Q: What surface does the binder cover on this target, a DNA helicase DnaB-like N-terminal domain-containing protein from Alphaproteobacteria? The starting design is a 65-residue minibinder.

Target: MCNALSPEKAVIWSVLHGLEPAGPLSADHFTLPAYRVWFACAQALRDGGEAVREDTMIRALRDAGHHPGRAELRSLKRLLGNPPPPRIRGNAGLLAQALLDRHAGRRMHIERLIN

Starting binder: MSEAEAEELFFRELEDEFSNPAGIQNFIEILSEILDNRGDLTPQQRRILEAIRARLRRKLAEKLA

Predicted structure:
Amino acid sequence: MCNALSPEKAVIWSVLHGLEPAGPLSADHFTLPAYRVWFACAQALRDGGEAVREDTMIRALRDAGHHPGRAELRSLKRLLGNPPPPRIRGNAGLLAQALLDRHAGRRMHIERLIN
Amino acid sequence: MSEAEAEELFFRELEDEFSNPAGIQNFIEILSEILDNRGDLTPQQRRILEAIRARLRRKLAEKLA
Repeated sequence: MCNALSPEKAVIWSVLHGLEPAGPLSADHFTLPAYRVWFACAQALRDGGEAVREDTMIRALRDAGHHPGRAELRSLKRLLGNPPPPRIRGNAGLLAQALLDRHAGRRMHIERLIN
Repeated sequence: MSEAEAEELFFRELEDEFSNPAGIQNFIEILSEILDNRGDLTPQQRRILEAIRARLRRKLAEKLA
């Protein structure tokens, strides 16, 4: 249970449940392709005034042309069906900041090559 | 520092980042965005970024094989 948790998983889990992390999080801050698509779909649903649920997410994924396999769907359904544990809910902002910092750090390493 | 030395330093410094295929893919995406959108890159700067991206693409293919 706890050995399967990553900062990216913790953040996307919070996002799926409407816990708004601090900062300007975007799909680009996730490295896992599935999480990037899940974030974009959840954001699109909320922007359209729709709740993020299993049925709405599956529709949004299909509309985006994303065809998840069985394991990806099972993971998504599990996260949607279970609220994040208190340690994730209480730390969503810090975990999101860690993703922002990682992305900025990766970009900085590349920028150093050209400056 | 030569282009080859800059490339080797980049890979040595970030070795842990490249153990994860998702990390490799993210670096490729950032490099591609810079190469496509930065019009002010010198030919030398472009060559360095392209060489690194090519090497990352090979590393990604090896991990996914």

A: Mainly the target's last helix, where Arg106, Arg107 and His109 lead into a hydrophobic patch of Ile110, Leu113 and Ile114. All structures and binding effects here come from assessing computer models of the interface, not from measurement.

Q: What if the starting binder has Glu17 changed to Pro, Asn26 to Asp and Leu31 to Ala?

A: Predicted affinity decreases sharply, and no reliable pose emerges. Originally Glu17 and Asn26 engage the target's Arg106, while Leu31 meets its Ile110. Proline may disrupt the first helix, and alanine offers less hydrophobic surface.

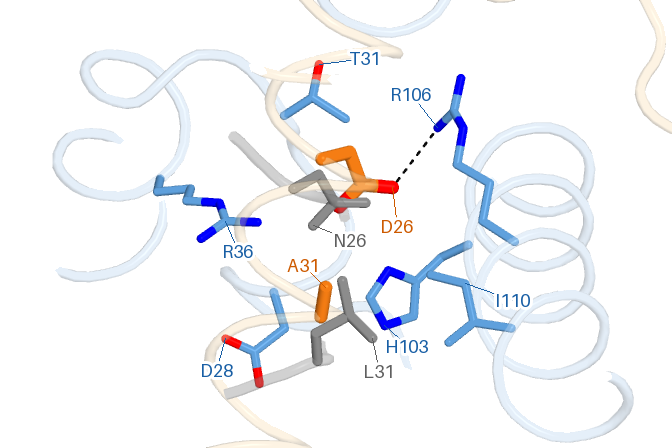
Asn26 to Asp and Leu31 to Ala near the target's Arg106 and Ile110, with old side chains gray, new ones orange and target residues blue. In every panel, a dashed line is a polar contact in that particular model; the text goes by what most predictions agree on, which may be fewer bonds.

Q: And Glu13 to Ile with Ile30 to Val?

A: This is a far poorer predicted binder, again without a dependable pose. Ile30 lies against the target's Arg107 and Ile110, which valine may be too short to reach. Glu13 only grazes the target.

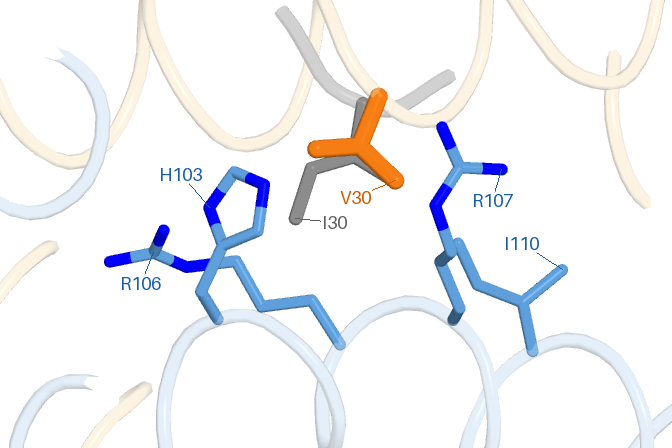
Ile30 to Val beside the target's Arg107 and Ile110.

Q: What about Ala6 to Ile, Ala22 to Gly and Phe27 to Tyr?

A: Predicted affinity increases, making this the current lead. Tyr27 keeps phenylalanine's contacts with the target's Arg106 and Ile110, and its hydroxyl plausibly supplies the new hydrogen bond to His109. Positions 6 and 22 remain marginal.

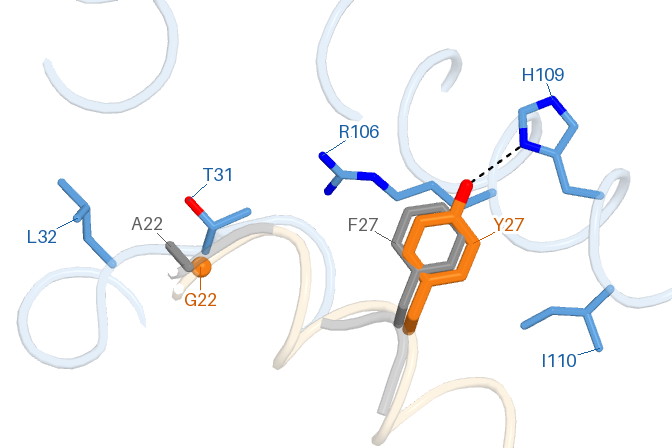
Phe27 to Tyr and Ala22 to Gly near the target's His109 and Thr31.

Q: Next, Leu14 to Tyr, Asn26 to Ser and Ala51 to Arg?

A: The variant is predicted to bind more tightly and takes the lead. Tyr14 still meets the target's His109, Ser26 still hydrogen-bonds to Arg106, and position 51 stays off the interface. The gain may be indirect: binder Glu13 and Glu17 form salt bridges with target Arg112 and Arg102, though another salt bridge disappears.

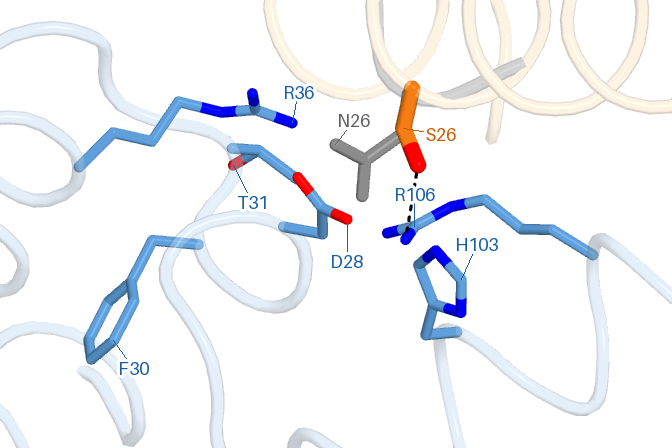
Asn26 to Ser beside the target's Arg106.

Q: How about Phe10 to Glu, Phe18 to Leu, Tyr27 to Trp and Ile52 to Met?

A: Together they are predicted to be severely damaging, leaving the pose uncertain. Glutamate would bring charge where Phe10 covers the target's His109, Ile110 and Leu113, and tryptophan lacks Tyr27's hydroxyl. Either could matter.

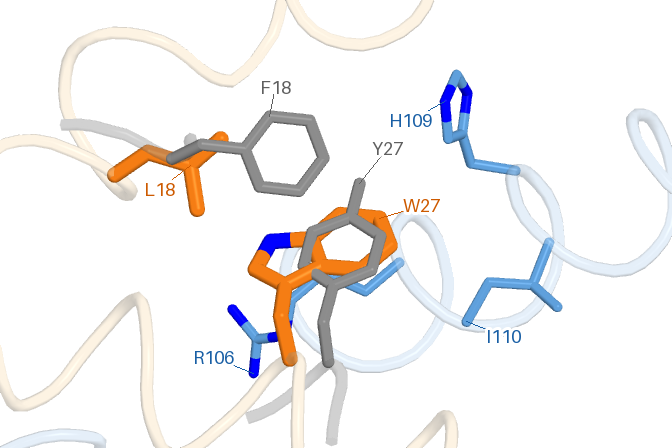
Tyr27 to Trp and Phe18 to Leu near the target's Arg106 and His109.

Q: Take Ile6 to Asn, Gly22 to Thr, Ser26 to Trp and Ile52 to Val.

A: Predicted binding is much weaker. Trp26 spreads across the target's His29, Thr31 and His103 but loses serine's hydrogen bond to Arg106. The other three changes add contacts, so touching more of the target is evidently not enough.

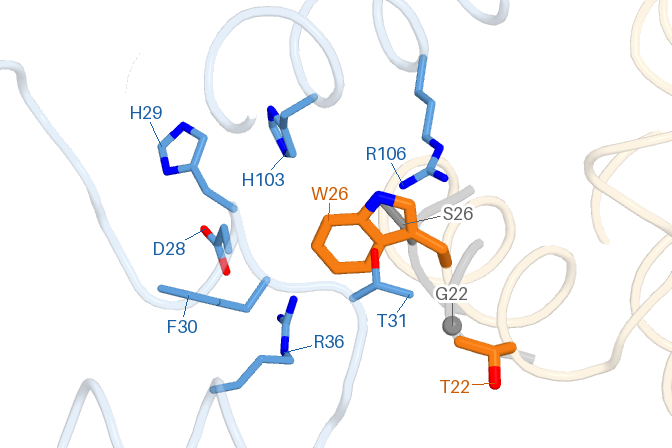
Ser26 to Trp and Gly22 to Thr near the target's Thr31 and Arg106.

Q: What follows from Phe10 to Leu, Leu31 to Met, Leu49 to Tyr and Ile52 to Trp?

A: A far poorer predicted binder, with no trustworthy pose. In the current lead, Phe10, Leu31 and Leu49 fit against the target's hydrophobic patch. The replacements are largely hydrophobic too, suggesting that shape matters.

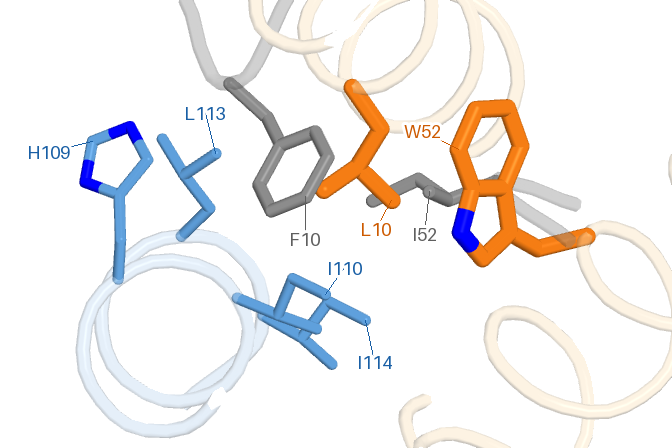
Phe10 to Leu and Ile52 to Trp near the target's Ile110 and Leu113.

Q: And Tyr14 to Leu, Gln25 to Leu, Ser26 to Asn and Arg51 to Ala?

A: Predicted affinity decreases. Three of these restore starting residues. Asn26 adds a hydrogen bond to the backbone of target Asp28, but binder Phe10 loses its hold on target His109 and Glu13 its salt bridge to Arg112, perhaps outweighing that.

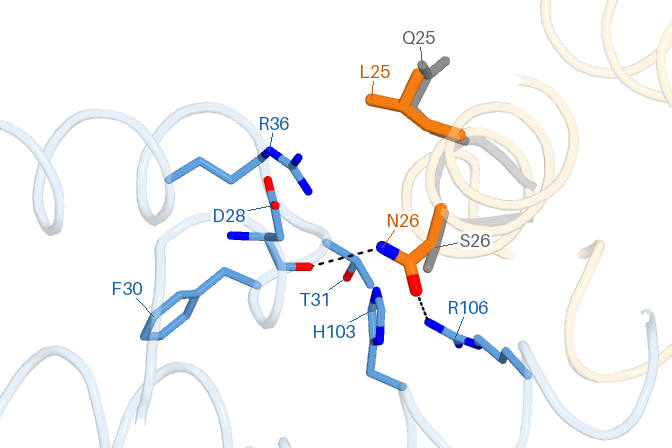
Ser26 to Asn and Gln25 to Leu near the target's Asp28 and Arg106.

Q: What do Gly23 to Ile and Ile52 to Ala do?

A: They are predicted to be advantageous and are carried forward. Both positions only skim the target before and after, so the effect may be a resettling: binder Ile6 and Ile48 now rest on target Leu113, and Tyr14 hydrogen-bonds to Arg112, though Phe10 loses some contact.

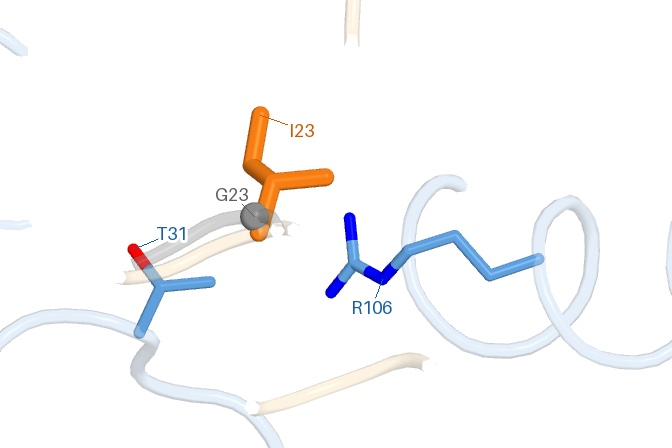
Gly23 to Ile near the target's Thr31 and Arg106.

Q: Suppose Ile6 goes to Phe, Glu29 to Phe and Leu41 to Met.

A: Predicted affinity falls steeply. Phe6 extends from the target's Leu113 to Ile114, Phe29 trades a salt bridge with Arg36 for contact with Asp28 and His103, and Met41 sits clear. The pose shifts, possibly to accommodate the rings, and binder Tyr14 and Ser26 lose their hydrogen bonds to Arg112 and Arg106.

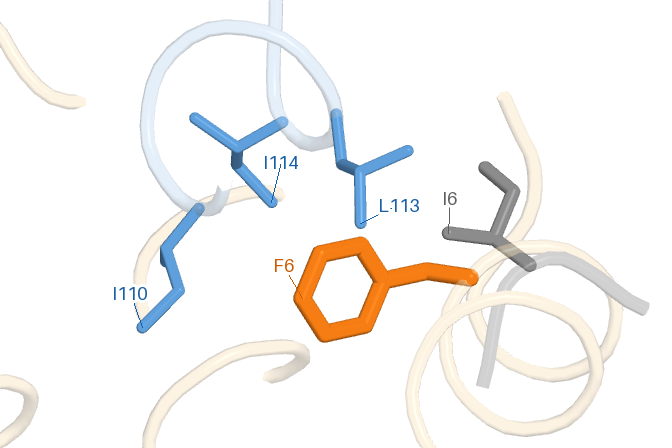
Ile6 to Phe near the target's Leu113 and Ile114, with the old binder laid onto the new pose.

Q: What about Glu7 to Val, Phe11 to Met, Glu29 to Asn and Glu62 to Arg?

A: This is a better predicted binder and becomes the current lead. Asn29 gives up the salt bridge to target Arg36 but also removes a negative charge near target Asp28. The other positions have little or no contact, so the cause remains unclear.

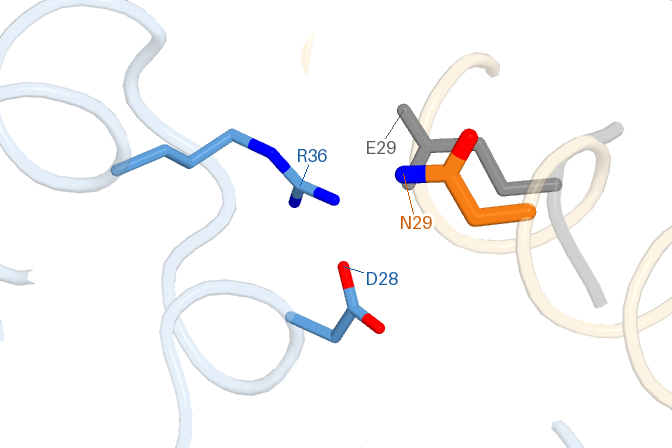
Glu29 to Asn near the target's Asp28 and Arg36.

Q: And Phe10 to Met, Glu17 to His, Tyr27 to Leu and Ile34 to Val?

A: The set is predicted to be very damaging, and the pose is unresolved. It removes Phe10's ring from the target's His109 and Leu113 and Tyr27's from Arg106 and Ile110, probably costing more than the peripheral changes at 17 and 34.

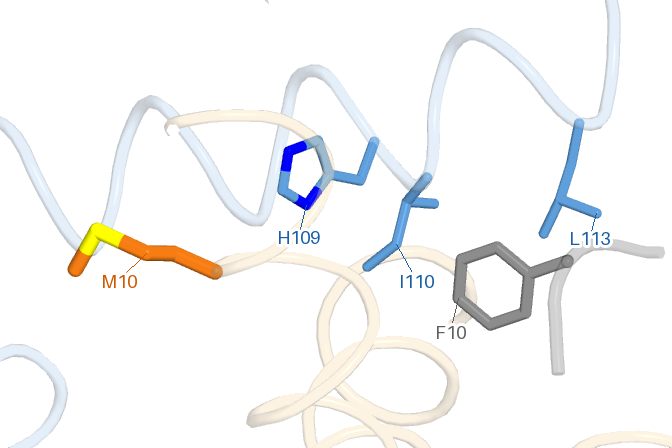
Phe10 to Met near the target's His109 and Leu113, with the variant laid onto the earlier design's pose.

Q: How do Ile6 to Val and Arg38 to Lys fare?

A: They are predicted to be tolerated, with about the same affinity, so the current lead stays. Valine still reaches the target's Leu113, and lysine forfeits only faint contact with Glu111 and Ile114.

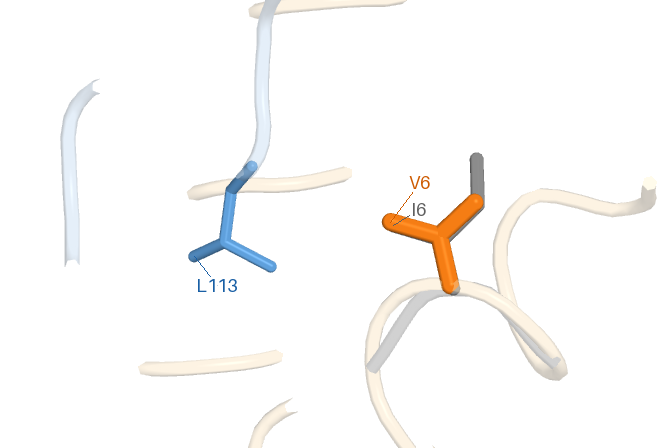
Ile6 to Val beside the target's Leu113.

Q: Consider Tyr27 to Phe and Gln45 to Leu.

A: The variant is predicted to bind far more weakly. Both positions keep their nonpolar contacts, but 27 loses its hydrogen bond to the target's His109, and 45 its bond to the backbone of Ile114. These polar links seem important, though their shares cannot be separated.

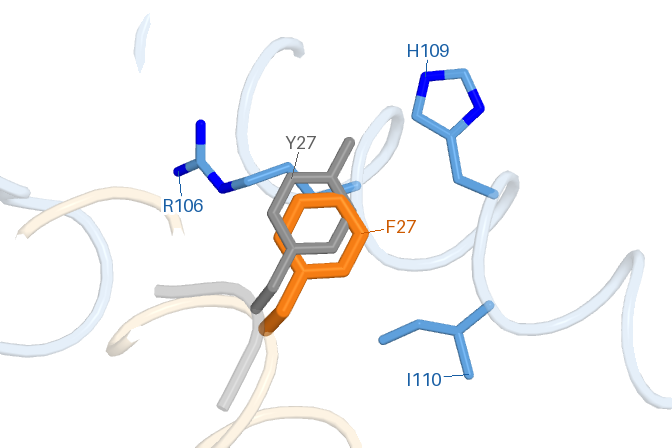
Tyr27 to Phe beside the target's Arg106, His109 and Ile110.

Q: What of Phe10 to Ser, Tyr14 to Leu and Ser26 to Glu?

A: Predicted affinity decreases greatly. Glu26 gains salt bridges to the target's Arg102 and Arg106, but Ser10 scarcely reaches Leu113 and Leu14 cannot hydrogen-bond to Arg112. Binder Tyr27 also loses its bond to His109. Charge pairing apparently cannot compensate.

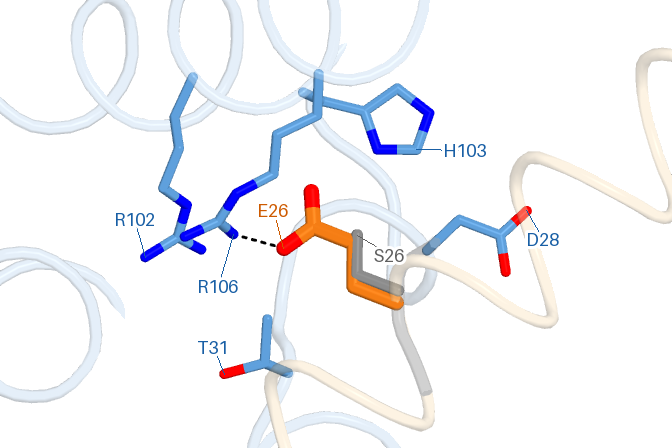
Ser26 to Glu near the target's Arg102 and Arg106.

Q: And Tyr27 to Arg, Ile34 to Met and Ala52 to Leu?

A: This is a poorer predicted binder. Arg27 still hydrogen-bonds to the target's His109 and adds a bond to the backbone of Arg106, but leaves Ile110. Met34 reaches Ile110, yet binder Leu49 loses Leu113. Weakened hydrophobic cover may be responsible.

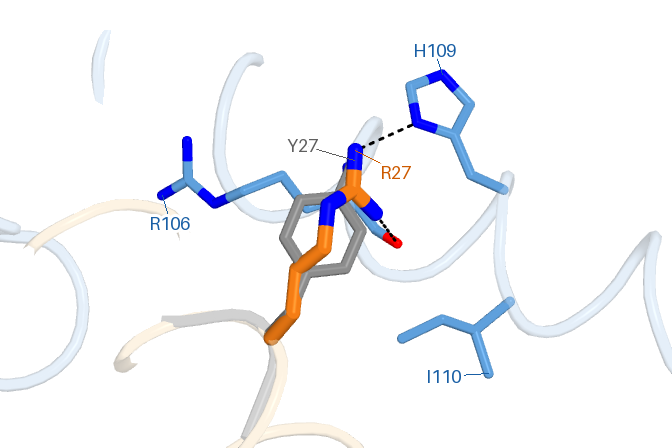
Tyr27 to Arg near the target's Arg106, His109 and Ile110.

Q: Which design comes out best?

A: The one that last took the lead, with Val7, Met11, Asn29 and Arg62. It is a far better predicted binder than the start, with a confidently modelled interface.

Final binder: MSEAEIVELFMREYEDEFSNPGIIQSYINILSEILDNRGDLTPQQRRILERARARLRRKLARKLA

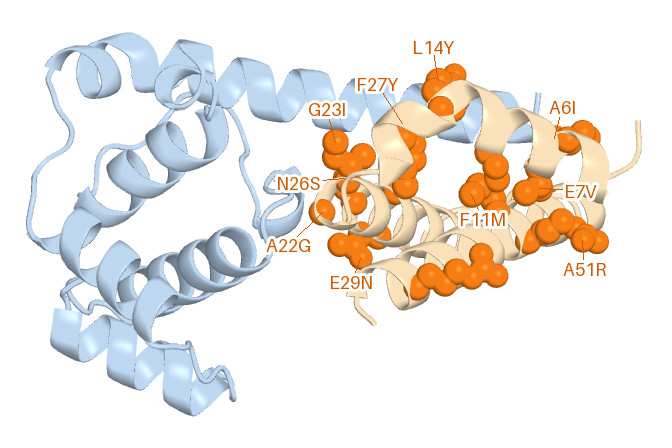
The final complex, with the target pale blue, the binder pale orange and side chains that differ from the start as orange spheres.

Q: So what does this target want from a binder?

A: The predictions favor well-fitted hydrophobic side chains over the target's Ile110, Leu113 and Ile114: binder Phe10, Ile30, Leu31, Ile48 and Leu49, with Ile or Val at 6. Around them they favor polar links from binder to target: Tyr27 to His109, Tyr14 to Arg112, Ser26 to Arg106, Glu33 to Arg107 and Gln45 to the backbone of Ile114.

They disfavor variants that replace Phe10 or Tyr27, shorten Ile30, or put bulky rings at 6, 26 or 29. Because changes come in groups, each residue's role is an inference.